Q: The target is a bacterial low-complexity protein.

Target sequence: MFENKESLQAEGNKIVAEWEQERKKIEASKADLQEADLSNLKLMGSDLSSANLTGADLTSAYLIKANLQNADLTNADLTEAVLSDADLSGANLESAELSDTYLHGANLTDVKNLTCDQLELANFDKETKLPAYISVTWGTNGGCQCTELEK

Starting minibinder: MSSEDVDEYLEDLDADELLFLMLIIQDEIIEDMETGGDPEEIAELIEIADRVAERLEEEDGDELSEERRELQDIMIELYDALRFRFKRRLR

A: All structures and binding effects discussed here are computed predictions, not measurements.

Q: What does the binder mutation p.Ala81Asn do in the first round?

A: Predicted binding is weaker, so the starting design remains the parent, the best design so far. Ala81, on the binder's fourth helix, rests against target Val82 and Tyr102, while asparagine keeps only Val82. A larger, polar side chain probably fits poorly against these mostly nonpolar neighbours.

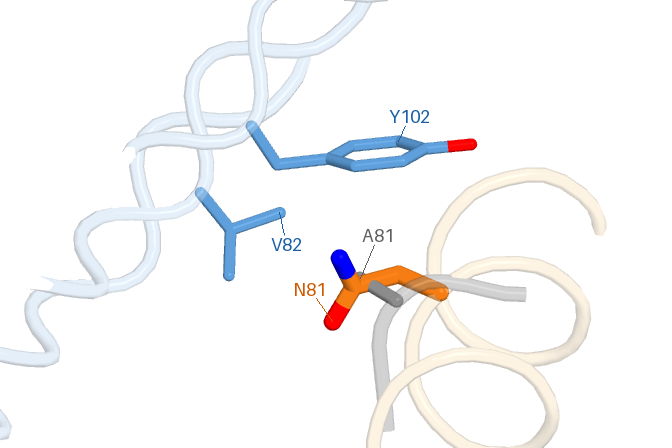
The p.Ala81Asn site with target Val82 and Tyr102, showing the old side chain in gray, the new one in orange and target residues in blue. The close-ups each come from a single predicted structure, whose polar contacts are dashed; the text follows the consensus of the predictions, so the two can differ.

Q: What about p.Ile24Leu, on the second helix?

A: Predicted affinity is about the same, and the parent stays. Isoleucine contacts target Phe2, Glu11, Gly12 and Ile15; leucine trades Phe2 and Gly12 for Leu8. This stretch of the target seems to accept either hydrophobic shape.

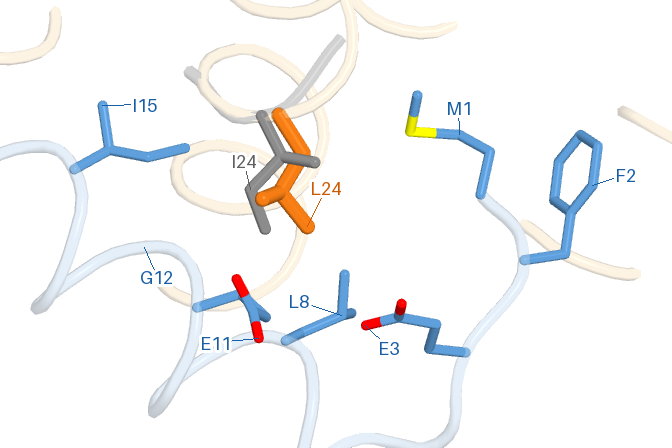
The p.Ile24Leu site with target Phe2, Leu8, Glu11, Gly12 and Ile15.

Q: How does p.Glu34His + p.Ala81His fare?

A: The pair is predicted to bind worse and is dropped. Binder His34 keeps target Asn40 and adds a hydrogen bond to Tyr62, while binder His81 still meets Val82 and Tyr102. Elsewhere, binder Asp27 loses its hydrogen bond and packing with target Trp19. A bulky ring at 81 may shift the binder, though neither mutation is tested alone.

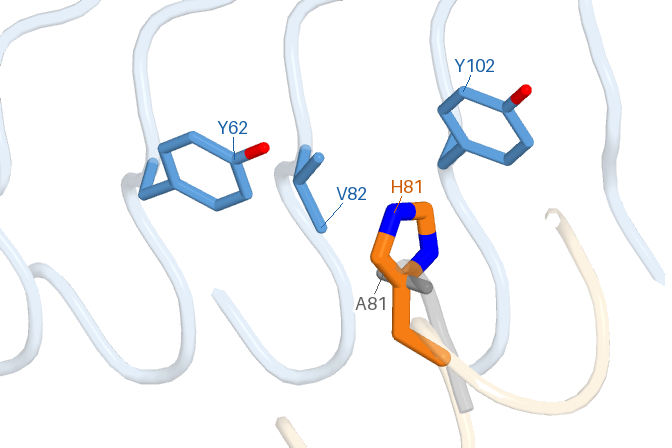
The p.Ala81His site with target Tyr62, Val82 and Tyr102.

Q: And p.Ala81Asp + p.Phe84Arg?

A: The modelled interaction gets much weaker, so the parent stands. Binder Asp81 gains a hydrogen bond to target Ser84 but loses Tyr102. Binder Arg84 lies against target His104, giving up phenylalanine's contacts with Tyr102 and Asn123. Replacing nonpolar packing around Tyr102 with charged groups is a plausible cause, but the two effects cannot be separated.

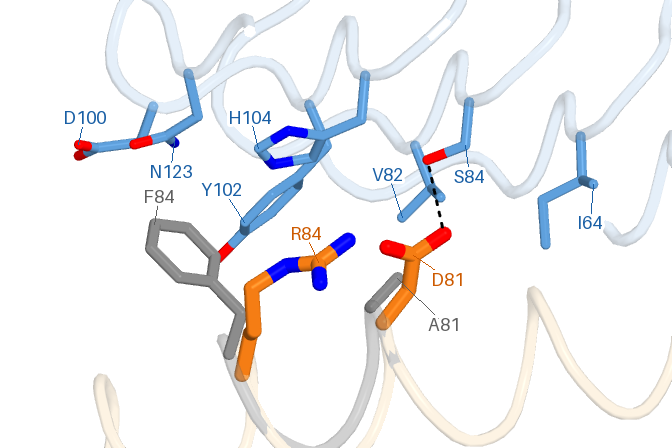
The p.Ala81Asp + p.Phe84Arg sites with target Val82, Ser84, Tyr102, His104 and Asn123.

Q: What happens with p.Ala81Gly?

A: Predicted binding hardly changes, and alanine stays. Glycine only grazes target Val82 and Tyr102, while binder Asp80 now settles against Tyr102. Set beside the larger replacements, this suggests that smallness matters more at 81 than alanine's own contacts.

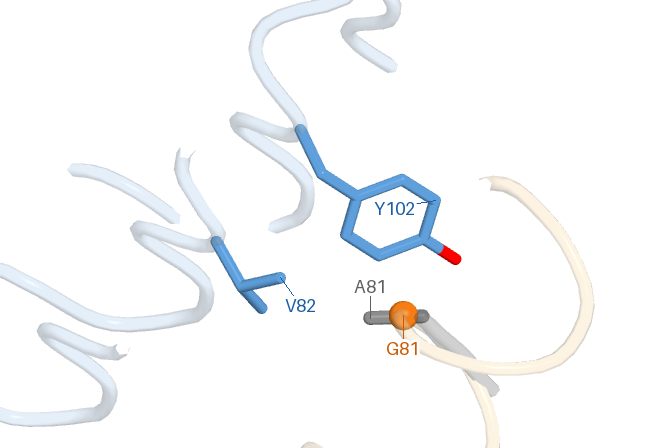
The p.Ala81Gly site with target Val82 and Tyr102.

Q: What comes of p.Leu23Lys + p.Arg68Gln?

A: They are predicted to destabilize the complex greatly, and neither is kept. Binder Leu23 covers target Gly12, Ile15 and Trp19, whereas lysine reaches only Val16. Binder Arg68 just brushes target Asn13, and glutamine finds no lasting partner. A charge on the hydrophobic patch is the likelier problem, though this round does not isolate it.

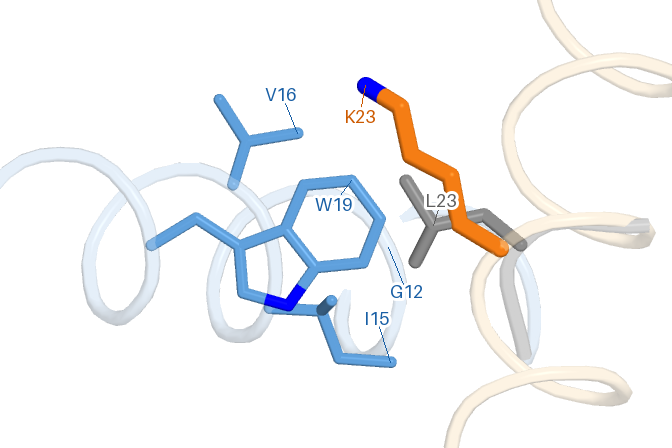
The p.Leu23Lys site with target Gly12, Ile15, Val16 and Trp19.

Q: How about p.Phe20Leu + p.Glu77Lys?

A: Predicted affinity is roughly level, so the parent is unchanged. At binder position 20, leucine keeps target Gln9 and Gly12 but loses Leu8 and Asn13. At 77, lysine replaces a like-charge pairing with target Asp85 with a salt bridge. A gain and a loss may cancel, or both may be minor.

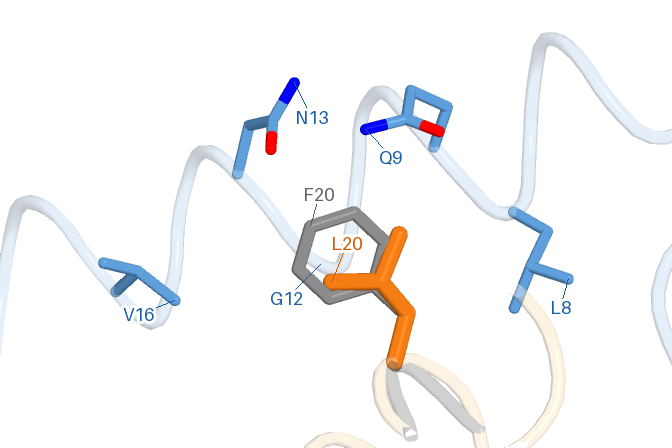
The p.Phe20Leu site with target Leu8, Gln9, Gly12, Asn13 and Val16.

Q: What does p.Glu34Asp do?

A: The modelled interaction is about as strong as before, and glutamate stays. The shorter acid keeps the contact with target Asn40 and adds a hydrogen bond to it. Such a bond may bring little because it replaces bonds to water.

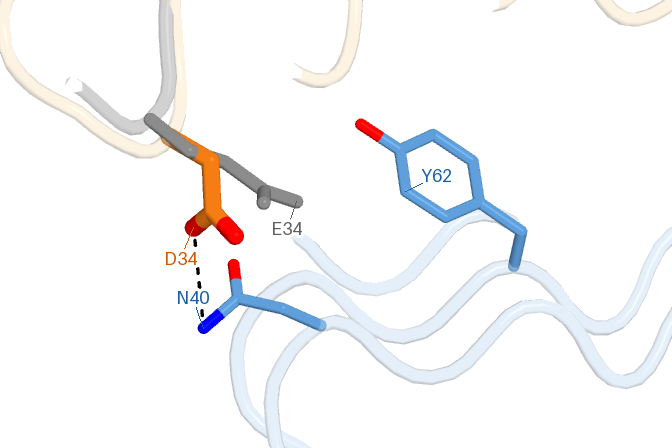
The p.Glu34Asp site with target Asn40 and Tyr62.

Q: And p.Glu70Asp?

A: It leaves predicted binding much the same and is not adopted. Binder Glu70 lies against target Lys65; aspartate forms a salt bridge with that lysine, as does binder Asp73. The new charge pairs bring no evident benefit, which the contacts alone do not explain.

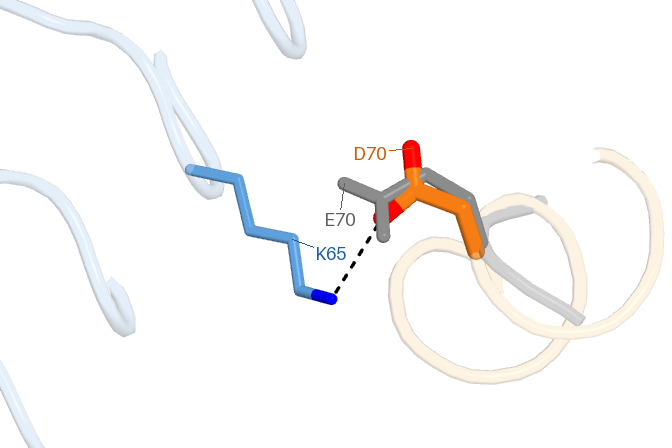
The p.Glu70Asp site with target Lys65.

Q: What happens with p.Leu23Val?

A: Predicted binding is stronger, and this design becomes the parent. Valine keeps target Ile15 and Trp19 and exchanges Gly12 for Val16. Its compact, branched shape probably suits this hydrophobic patch, consistent with lysine's loss of Ile15 and Trp19. The binder's N-terminal region also shifts from target Met1 toward Phe2 and Glu3, so the gain may not be wholly local.

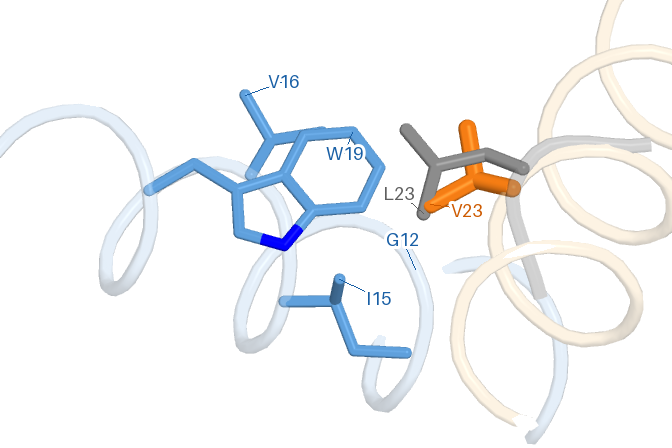
The p.Leu23Val site with target Gly12, Ile15, Val16 and Trp19.

Q: How does p.Arg85Ile fare on that parent?

A: There is little change in predicted affinity, and arginine is retained. Binder Arg85 leans on target Ser60 and Tyr62 and hydrogen-bonds to Tyr62 and the Glu80 backbone. Isoleucine gives all this up and merely skims target Val82, so that network appears dispensable.

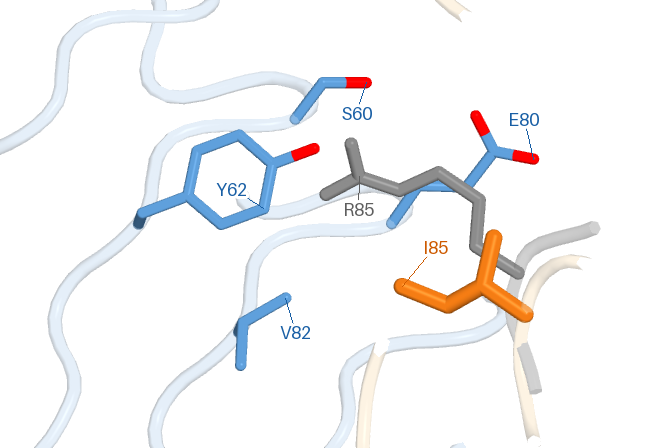
The p.Arg85Ile site with target Ser60, Tyr62, Glu80 and Val82.

Q: What about p.Asp80Thr?

A: The design is predicted to bind about equally well, and the parent stays. Either side chain makes only glancing contact with target Tyr102, which probably explains why removing the charge matters little.

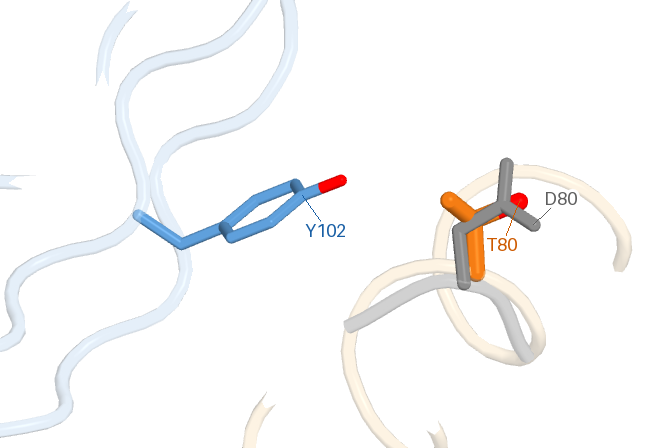
The p.Asp80Thr site with target Tyr102.

Q: What comes of p.Phe84Tyr + p.Arg85Ile?

A: The modelled interaction holds steady, and neither is carried forward. Tyrosine preserves phenylalanine's contacts with target Tyr102 and Asn123, while isoleucine again sheds arginine's hydrogen bonds. Since p.Arg85Ile alone is neutral, either aromatic ring seems to serve at binder position 84.

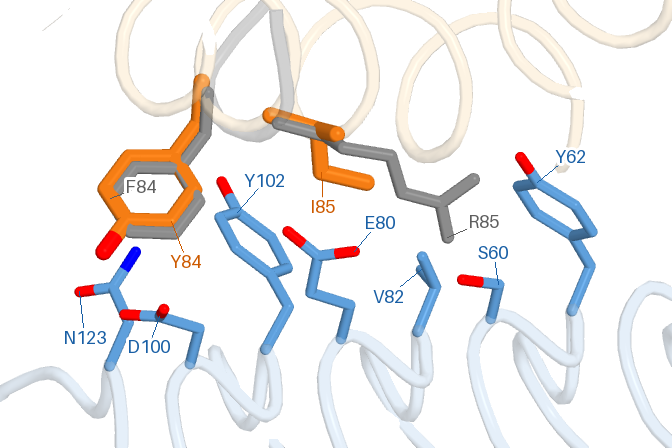
The p.Phe84Tyr + p.Arg85Ile sites with target Ser60, Tyr62, Glu80, Val82, Tyr102 and Asn123.

Q: And p.Glu17Lys + p.Arg85Lys?

A: Predicted binding is similar, so the parent stands. Binder Glu17 rests against target Lys5, whereas lysine scarcely reaches Lys5 or Leu8, perhaps through charge repulsion. Binder Lys85 keeps only the hydrogen bond to the backbone of target Glu80. Both positions seem tolerant, at least in this combination.

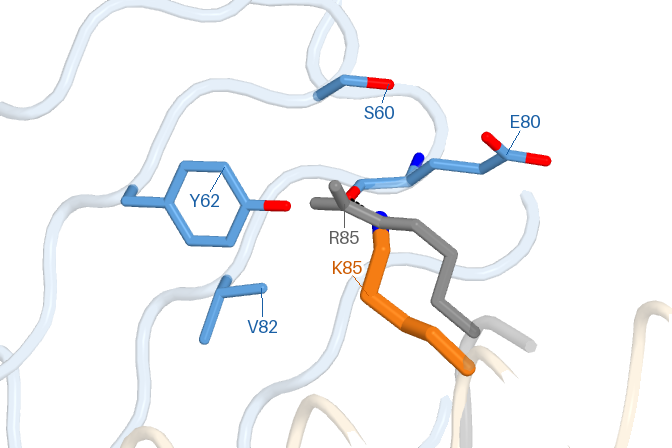
The p.Arg85Lys site with target Ser60, Tyr62, Glu80 and Val82.

Q: What does p.Phe20Leu + p.Ile30Met do?

A: The pair is predicted to stabilize the complex, giving a new parent. Binder Leu20 touches target Gln9, Gly12 and Asn13, as phenylalanine does in the Val23 parent. Binder Met30 keeps isoleucine's contacts with target Lys42 and Tyr62 and also reaches Trp19. The binder's N-terminal region returns to target Met1. Methionine's longer, flexible chain may improve packing around the tryptophan, but neither mutation is tested alone, so the credit belongs to the pair.

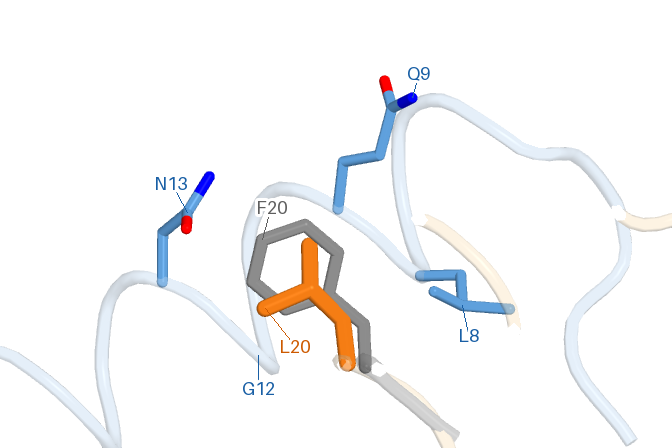
The p.Phe20Leu site with target Leu8, Gln9, Gly12 and Asn13.

Q: Which design is best overall?

A: The one carrying p.Phe20Leu + p.Leu23Val + p.Ile30Met. Its predicted affinity is higher than the starting design's, and its interface is modelled with confidence.

Final sequence: MSSEDVDEYLEDLDADELLLLMVIIQDEIMEDMETGGDPEEIAELIEIADRVAERLEEEDGDELSEERRELQDIMIELYDALRFRFKRRLR

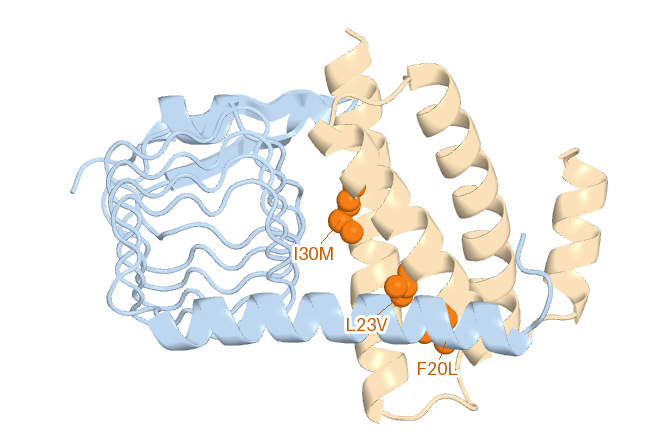
The whole final complex, with the target in pale blue, the binder in pale orange and the side chains of p.Phe20Leu + p.Leu23Val + p.Ile30Met as orange spheres.

Q: What does this target want from a binder?

A: The predictions favor well-fitted hydrophobic side chains on the binder's second helix. That means valine at 23 against target Ile15, Val16 and Trp19, isoleucine or leucine at 24, and leucine at 20 together with methionine at 30. Binder Asp27 supplies a hydrogen bond to target Trp19.

On the fourth helix, they favor a small residue at 81 and apparently an aromatic one at 84, both beside target Tyr102. Binder Ile74, Met75, Leu78 and Leu82 add nonpolar contacts, although their preferences are untested.

Avoid larger polar residues at 81 and, on the less certain evidence of paired mutations, positive charges at 23 and 84. Binder positions 80 and 85 tolerate change, and extra hydrogen bonds or salt bridges from 34, 70 and 77 come with no clear gain in predicted binding.